Biochemist: Let's begin with the surface this binder covers: a patch where greasy and aromatic side chains sit among charged ones of both signs. It belongs to a sugar-phosphate nucleotidyl transferase from the TACK group of archaea, possibly just one domain of it. Here are the two starting sequences.

Target: MRALILAGGFGKRLAPLTNEVPKPLVPVAGKPILVRQIEWLREQGVTDFVVAVGYLRHKVFEALGDGRKYGVRIFYSVEEEPLGTGGAIKNAAPFLEDDVFLVTNGDVLTNLRVEPLLRALEGADAAIALVPLRSPYGVVEIDGEGRVLAFREKPVLEHYINAGVYAMRREALKDLPDRGNIEETLFPRLAERRRLRAVVYKDAFWRSIDTLKDLEEAEKMLSDGKS

Starting binder, 85 residues: GVTMKELVEKIKEFLKSKPKSKIQSDDKYLKIYLPTPNDVEDFAKEFSYPKYLVNAEPDRYVVFIRFANEEGRSVMGGKTIEVNQ

Predicted starting complex, target first:
Amino acid sequence: MRALILAGGFGKRLAPLTNEVPKPLVPVAGKPILVRQIEWLREQGVTDFVVAVGYLRHKVFEALGDGRKYGVRIFYSVEEEPLGTGGAIKNAAPFLEDDVFLVTNGDVLTNLRVEPLLRALEGADAAIALVPLRSPYGVVEIDGEGRVLAFREKPVLEHYINAGVYAMRREALKDLPDRGNIEETLFPRLAERRRLRAVVYKDAFWRSIDTLKDLEEAEKMLSDGKS
Amino acid sequence: GVTMKELVEKIKEFLKSKPKSKIQSDDKYLKIYLPTPNDVEDFAKEFSYPKYLVNAEPDRYVVFIRFANEEGRSVMGGKTIEVNQ
């Protein structure tokens, strides 16, 4: 089974770190994001990867090579221009040869297990991982007179967000756009057709690395052993 | 569109300026061997079709163009091509 890692973005919100280092190679607790994703999936039996690359792709080639040093095989799907998440998958589509494949956003760090996603494809074209929403702000309860009844700083809420980890059937590839995000194109259409399944991961470690604050929080979480 | 024969001819012309490059095929892929990262950049600028993958071997790069699906048919609808020995 092949996994596609979407790693072609500019990483602008991590500038200046990403002025000379592409986002997939930014280290978190001493290890590049992309390496953490490869190891996370390899531990689950995934040994064959396509990495979608764009910005500073030569540095990715030099750092990861053919994947042999990680016990995997890596091929690179080259994007000359930003295609969006849906466009990136379509660009790699001729090389997603298995009936089922995995896709990850290249800025996600997680320990979630992919087997439930694979099972959820039964009767569906794609299955997406969901995680609880973490509020970035305090959540406050008040009474009808404005008295504060409770103040919860940055709580975990019982709302679920897209985790950026998918299992997909190869036949879904035909409906992908040449350019555009899968979240705005294919996934809404699959949901309308009842062909999109979800798996909720209430207790998984999950972080999206987009800003320096995200990087700092991920470093802290990995140091605490909560990964 | 572009037949696999026409594509191979365009690639061979591209490779004339690339010493130590070569082109081969097997039953599934057309393979273009490029010695340097700059050759990969030049390839990427010249060829937006067909879709391809890059393998970054220790001492060279290999561009893979799939011309057969899982049942041996070209993904571009072209013919099986003749390549170097």
């Amino acid at each position: 089974m092949r996994a596609l890692i979407l790693a072609g973005g500019f990483g602008k919100r991590l500038a200046p770190l990403t002025n000379e280092v592409p986002k997939p190679l930014v280290p978190v607790a001493g290890k590049p994001i992309l390496v953490r994703q490869i190891e996370w999936l390899r531990e689950q039996g995934v040994t064959d990867f396509v990495v979608a690359v764009g910005y500073l792709r030569h540095k990715v080639f030099e750092a990861l090579g053919d994947g042999r040093k990680y016990g995997v095989r890596i091929f690179y799907s080259v994007e000359e221009e930003p295609l969006g998440t849906g466009g990136a998958i379509k660009n790699a589509a001729p090389f997603l040869e298995d009936d089922v494949f995995l896709v990850t956003n290249g800025d996600v760090l997680t320990n979630l297990r992919v087997e439930p996603l694979l099972r959820a494809l039964e009767g569906a074209d794609a299955a997406i991982a969901l995680v609880p929403l973490r509020s970035p702000y305090g959540v406050v309860e008040i009474d009808g007179e404005g008295r504060v009844l409770a103040f919860r700083e940055k709580p975990v809420l019982e709302h679920y967000i897209n985790a950026g980890v998918y299992a997909m059937r190869r036949e879904a590839l035909k409906d992908l756009p040449d350019r555009g995000n899968i979240e705005e194109t294919l996934f809404p259409r699959l949901a309308e057709r009842r062909r999109l399944r979800a798996v909720v991961y209430k207790d998984a470690f999950w972080r999206s690395i987009d800003t320096l604050k995200d990087l700092e929080e991920a470093e802290k979480m990995l140091s605490d052993g909560k990964s | 569109g572009v037949t696999m024969k026409e594509l191979v001819e365009k690639i061979k012309e591209f490779l004339k300026s690339k010493p130590k490059s070569k082109i081969q095929s097997d039953d599934k892929y057309l393979k273009i061997y490029l010695p340097t990262p700059n050759d990969v950049e030049d390839f990427a600028k010249e060829f937006s079709y067909p879709k391809y993958l890059v393998n970054a071997e220790p001492d060279r790069y290999v561009v893979f163009i799939r011309f057969a699906n899982e049942e041996g048919r070209s993904v571009m609808g072209g013919k099986t091509i003749e390549v170097n020995q």

How is the patch laid out?

Structural biologist: On the target, F61, F75, F95, V50 and V78 supply the greasy area. R57 and H58 lie at one side, and E80 and E97 add negative charge. The binder lays strands and loops over this, and its backbone pairs with target Y76 and D66. Everything we say about structure or binding comes from computer predictions, not from measurements.

Biochemist: The first round changes R66->K. Binder R66, on a strand, pairs with target E97 and lies against F95. Does a different positive side chain matter?

Structural biologist: Computed binding stays about level, so the template is unchanged. K66 keeps both the salt bridge to E97 and the contact with F95. Probably the positive charge is what counts here, and both residues carry it.

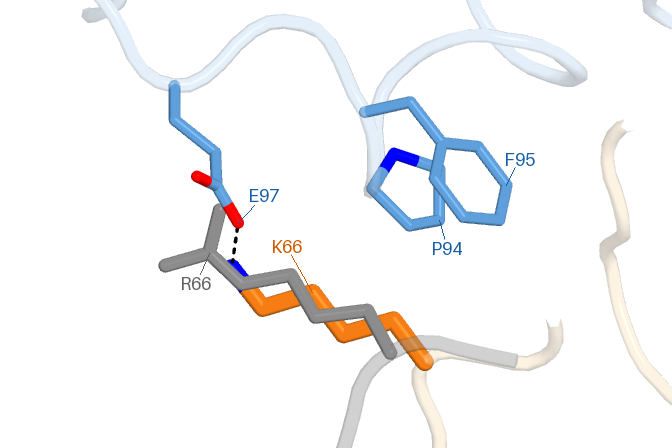
Close-up of R66->K beside target residues P94, F95 and E97, with the old side chain gray, the new one orange and the target blue. Each close-up shows one of several predicted models, with close polar atoms joined by dashes; some don't hold up in repeat predictions, and the text doesn't count them.

Biochemist: Next, E41->N. Binder E41 is on a helix, with a salt bridge to target R57 and a hydrogen bond to H58, though it sits near the like-charged E80. What does a neutral side chain do?

Structural biologist: It is predicted to destabilize the complex badly, and the template stands. N41 still hydrogen-bonds to R57, but the salt bridge and the H58 contacts are gone. Asparagine has no charge to offer R57, which is the likely reason.

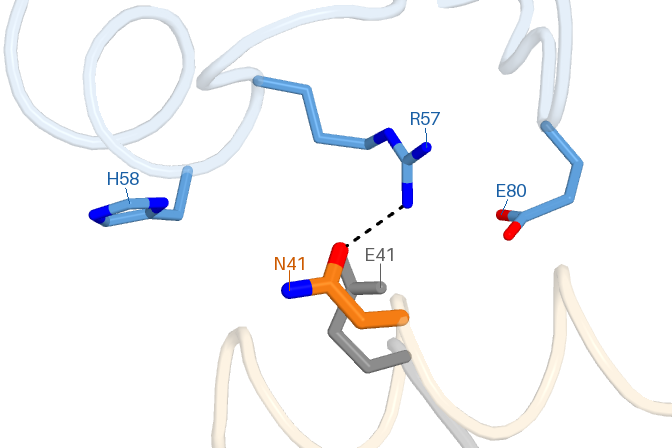
Close-up of E41->N with target residues R57, H58 and E80.

Biochemist: Now three changes at once: E41->Y, V54->L and Y61->W. V54 pairs with target Y76 through its backbone, and Y61 rests on F61. How do they do together?

Structural biologist: Far behind the template in the prediction, so none is kept. The model finds no reliable placement for the variant, so there are no new contacts to read. E41->Y again removes the negative charge facing R57, but the round can't divide the blame among the three.

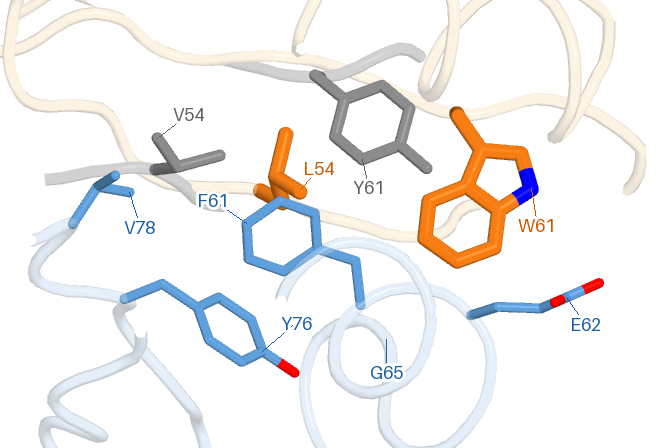
Close-up of V54->L and Y61->W with target residues F61, E62, G65, Y76 and V78.

Biochemist: Another trio: P37->G, Y52->S and L53->G. P37 touches target H58, Y52 lies on V78, and L53 sits among V50, F75, S77 and F95. What happens when all three shrink?

Structural biologist: Affinity is expected to drop sharply, and the template stays. Again the predicted pose can't be trusted. Three side chains that touched the target are cut back together, so a loss of greasy contact is plausible, but no single change can be blamed.

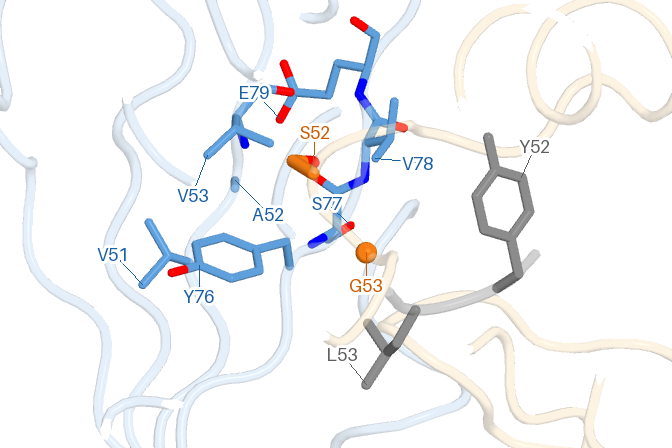
Y52->S and L53->G laid onto the earlier design's pose, with target residues V51, A52, V53, Y76, S77, V78 and E79.

Biochemist: Then A56->R. A56 is a small strand residue against target F61, G65 and Y76, and its backbone hydrogen-bonds with D66. Is there room for arginine?

Structural biologist: Apparently not: computed binding goes down by a wide margin, and A56 remains. The model loses its confident pose. Arginine is much larger than alanine, so crowding at this close contact is the likely trouble.

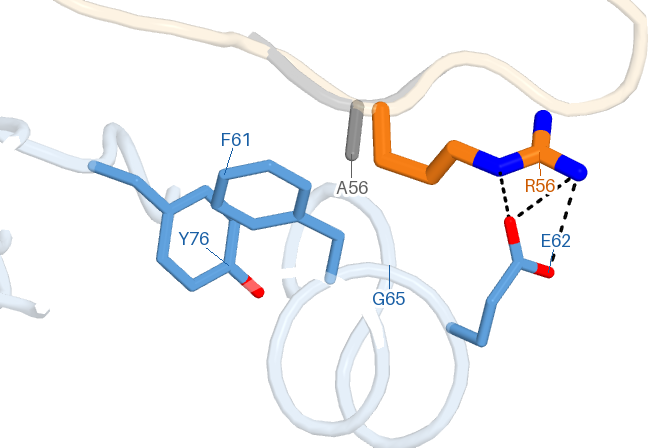
Close-up of A56->R with target residues F61, E62, G65 and Y76.

Biochemist: The next round combines K45->R, Y52->R and R66->K. K45 only grazes target E80; the other two we have met. Does the set hold up?

Structural biologist: No, it falls far behind in the prediction and is dropped, with no dependable pose. R66->K alone made no real difference, so suspicion moves to the other two changes or to the combination. One possibility is that a charged arginine suits V78 poorly where Y52 used to lie.

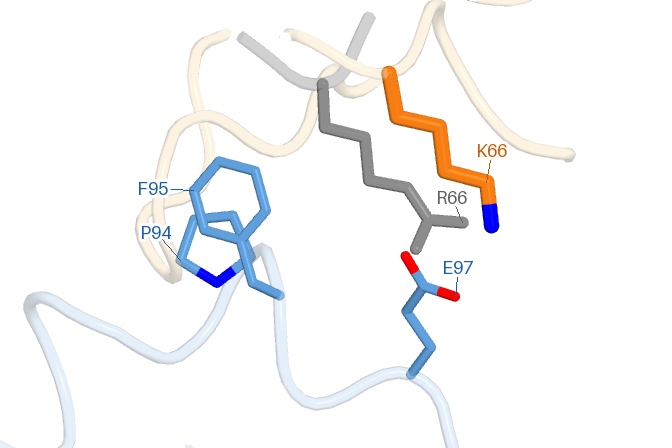
R66->K laid onto the earlier design's pose, with target residues P94, F95 and E97.

Biochemist: K51->H is next. Binder K51, in a loop, rests on target N91 and P94. Can histidine do that job?

Structural biologist: It comes out behind, by a plain but not extreme margin, so K51 stays. Oddly, H51 keeps both contacts and adds hydrogen bonds to N91, to its side chain and its backbone. The contacts don't explain the loss.

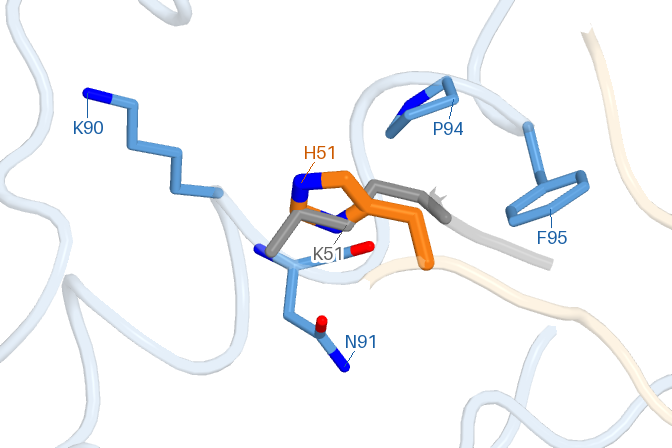
Close-up of K51->H with target residues K90, N91, P94 and F95.

Biochemist: Back to the helix for E41->F. What if the residue facing R57 and H58 is aromatic and greasy?

Structural biologist: The complex is predicted to be strongly destabilized, and E41 is kept. No confident placement emerges. Phenylalanine, like asparagine, can't form a salt bridge with R57, and that shared lack is the simplest explanation.

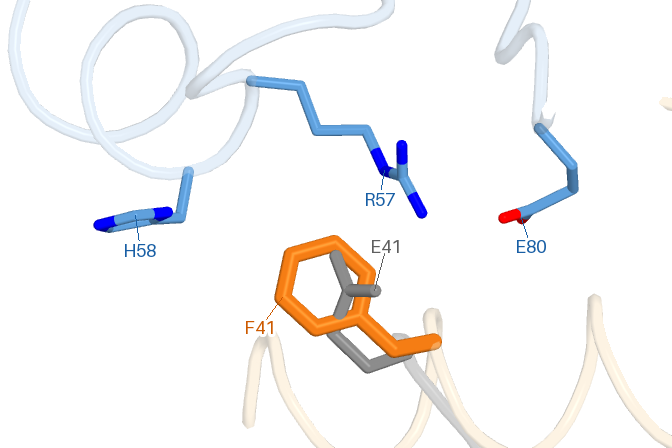
Close-up of E41->F with target residues R57, H58 and E80.

Biochemist: Y52->L, this time alone. Leucine is still greasy, so is that enough against target V78?

Structural biologist: It isn't, by the model's reckoning: affinity is expected to fall a long way, and the template holds. The pose is unreliable once more. Leucine lacks tyrosine's ring and hydroxyl, so one or both may matter here.

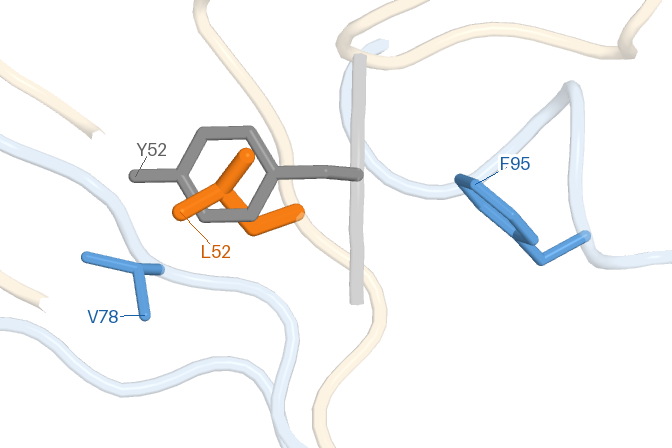
Y52->L laid onto the earlier design's pose, with target residues V78 and F95.

Biochemist: Now N55->S, on the strand where N55 lies against target F75. What does a smaller polar residue do?

Structural biologist: This one comes out ahead in the prediction, and S55 joins the template. S55 still touches F75, while Y29 elsewhere loses its hydrogen bond to E97. Nothing in those contacts accounts for the gain.

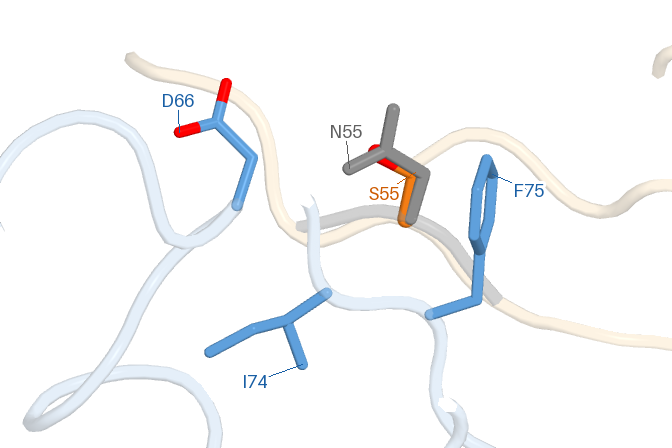
Close-up of N55->S with target residues D66, I74 and F75.

Biochemist: On that new template, L53->R. L53 sits among V50, F75, S77 and F95 of the target. Can a long, charged side chain take its place?

Structural biologist: Computed binding drops steeply, so L53 stays. The model no longer gives a confident pose. A positive charge is a poor match for such greasy surroundings, which probably explains it.

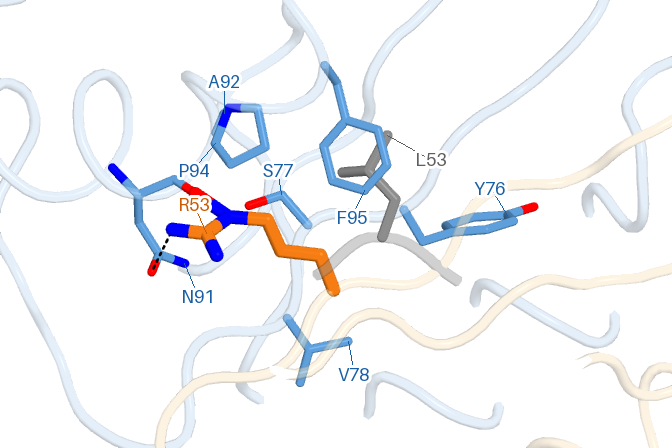
Close-up of L53->R with target residues Y76, S77, V78, N91, A92, P94 and F95.

Biochemist: P37->V next. In the current template, P37 on the helix makes only slight contact with target H58. Does valine change that?

Structural biologist: Yes, it is predicted to stabilize the complex, and V37 is carried forward. Valine reaches both H58 and F61. The added greasy contact with F61 is a reasonable explanation.

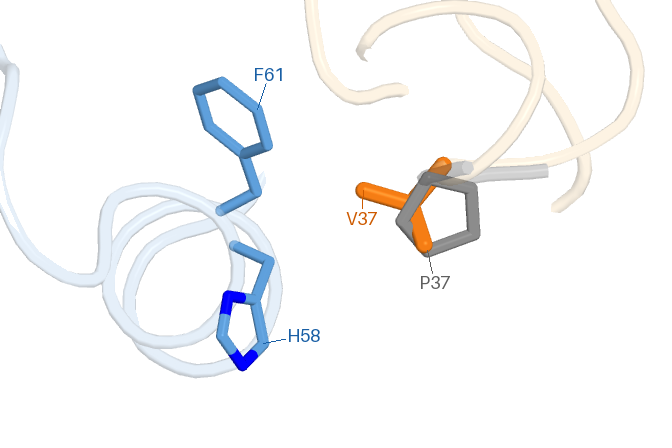
Close-up of P37->V with target residues H58 and F61.

Biochemist: A mixed round: P19->E, P50->V and R66->K. The first two sit in loops with no steady contact to the target. What does the set do?

Structural biologist: Affinity is expected to improve, and all three enter the template. K66 keeps E97 and F95 and gains a hydrogen bond to the backbone of P94, while S48 now touches E80. R66->K was neutral alone on the starting design, so the credit stays with the group.

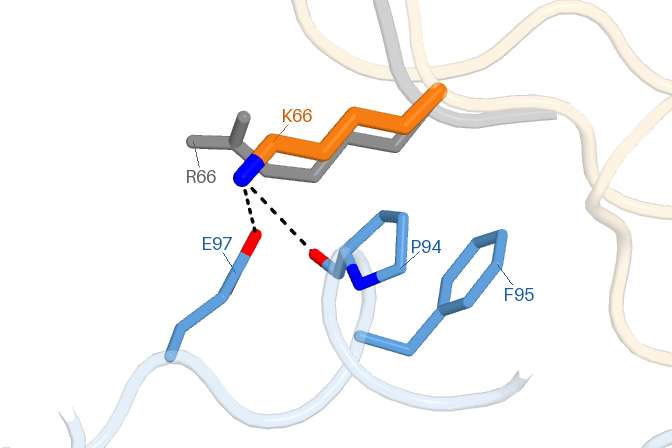
Close-up of R66->K with target residues P94, F95 and E97.

Biochemist: Next come V37->Y, P58->G and Y61->F. P58 is a loop residue resting on target R68. Do bigger, smaller and less polar work together?

Structural biologist: They leave the design far behind the template in the prediction, and none is kept. Y37 still touches H58 and F61, and F61 on the binder still touches F61 on the target. The contact with R68 disappears, but that can't be singled out as the cause.

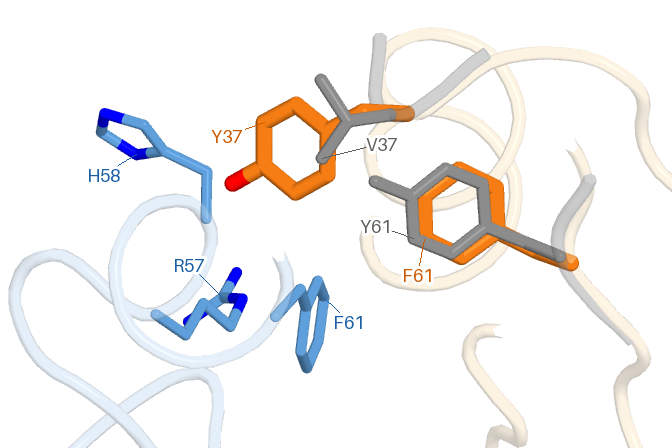
Close-up of V37->Y and Y61->F with target residues R57, H58 and F61.

Biochemist: K28->R, then. Binder K28 is in a loop, paired with target E97. Is arginine any different?

Structural biologist: Hardly: computed binding is about unchanged, and K28 stays in the template. R28 makes the same salt bridge. As at position 66, either positive residue seems to serve.

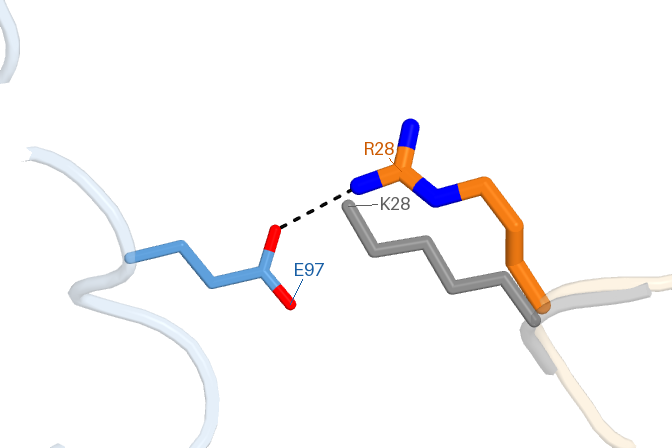
Close-up of K28->R with target residue E97.

Biochemist: Three more together: A44->K, S48->D and L53->F. A44 lies at the edge near R57, V78 and E80, and S48 touches E80. How does this fare?

Structural biologist: The complex is predicted to be heavily destabilized, so all three are rejected, again without a trustworthy pose. S48->D puts a negative charge beside E80, and L53->F puts a bulkier group in the greasy site. Either could hurt, but the round doesn't separate them.

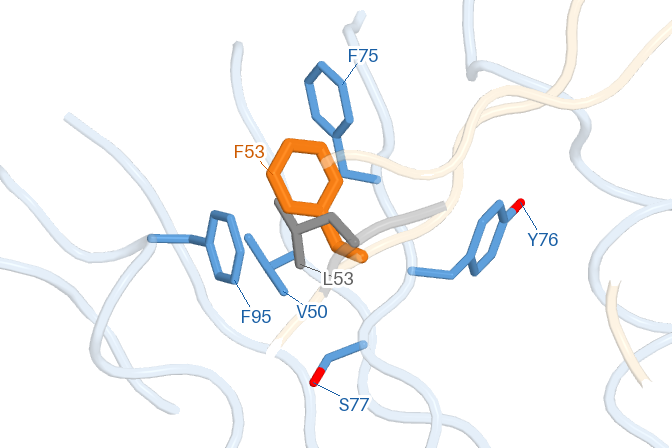
L53->F laid onto the earlier design's pose, with target residues V50, F75, Y76, S77 and F95.

Biochemist: K12->L, P35->K and G72->E all lie away from the target. Can changes out there matter?

Structural biologist: The prediction says they do: the set comes out ahead and becomes the template. None of the three touches the target, though the hydrogen bond from Y29 to E97 returns. The contacts don't explain the gain or show which change brings it.

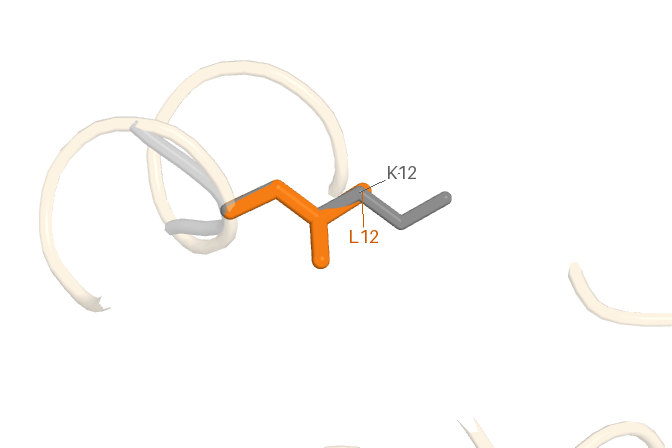
Close-up of K12->L, where no target residue is near enough to be drawn.

Biochemist: And S48->E, by itself, in the loop next to target E80?

Structural biologist: No real difference in computed binding, so S48 stays. E48 still touches E80 but comes close to E81, which has the same charge. Any benefit of a longer side chain may be offset by that repulsion.

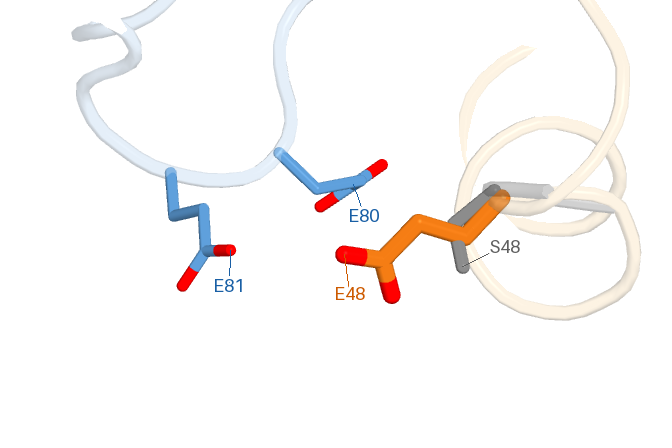
Close-up of S48->E with target residues E80 and E81.

Biochemist: So which design leads overall?

Structural biologist: The template from the K12->L, P35->K and G72->E round, which is predicted to bind far better than the start.

Leading design: GVTMKELVEKILEFLKSKEKSKIQSDDKYLKIYLKTVNDVEDFAKEFSYVKYLVSAEPDRYVVFIKFANEEERSVMGGKTIEVNQ

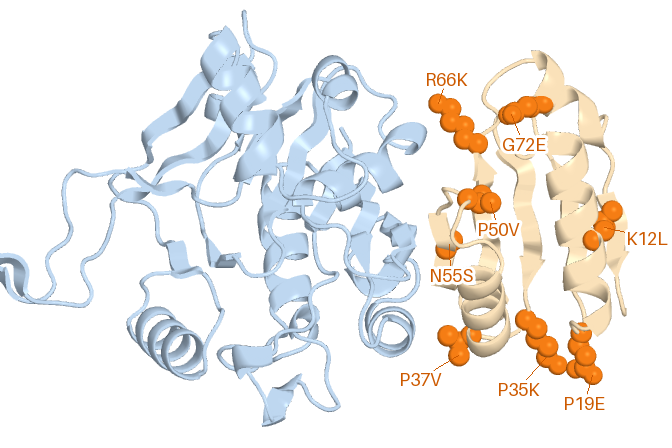
The whole final complex, target pale blue and binder pale orange, with side chains that differ from the start as orange spheres.

Biochemist: What does this target want from a binder?

Structural biologist: The predictions favor a negative charge at binder position 41, facing R57; N and F each fail there alone. Positions 28 and 66 want a positive charge for E97, and lysine or arginine will do. Position 53 wants leucine among V50, F75 and F95: arginine fails alone, while glycine and phenylalanine fail only in company.

Biochemist: And the less obvious positions?

Structural biologist: Keep tyrosine at 52, against V78, since even leucine loses badly. Keep 56 small beside F61 and G65. Valine at 37 beats proline, and serine at 55 beats asparagine, though the contacts don't say why at 55. Lysine at 51 is favored over histidine, also without a clear reason. At 48, serine and glutamate come out level.

Biochemist: What should a designer avoid?

Structural biologist: Losing the charge at 41, putting arginine at 53 or 56, and judging by contact counts alone: K51->H gains hydrogen bonds and still falls behind. V54, P58 and Y61 touch the target too, but they were changed only in groups, so their own needs remain open. Changes away from the interface deserve a try, since one such group is predicted to help.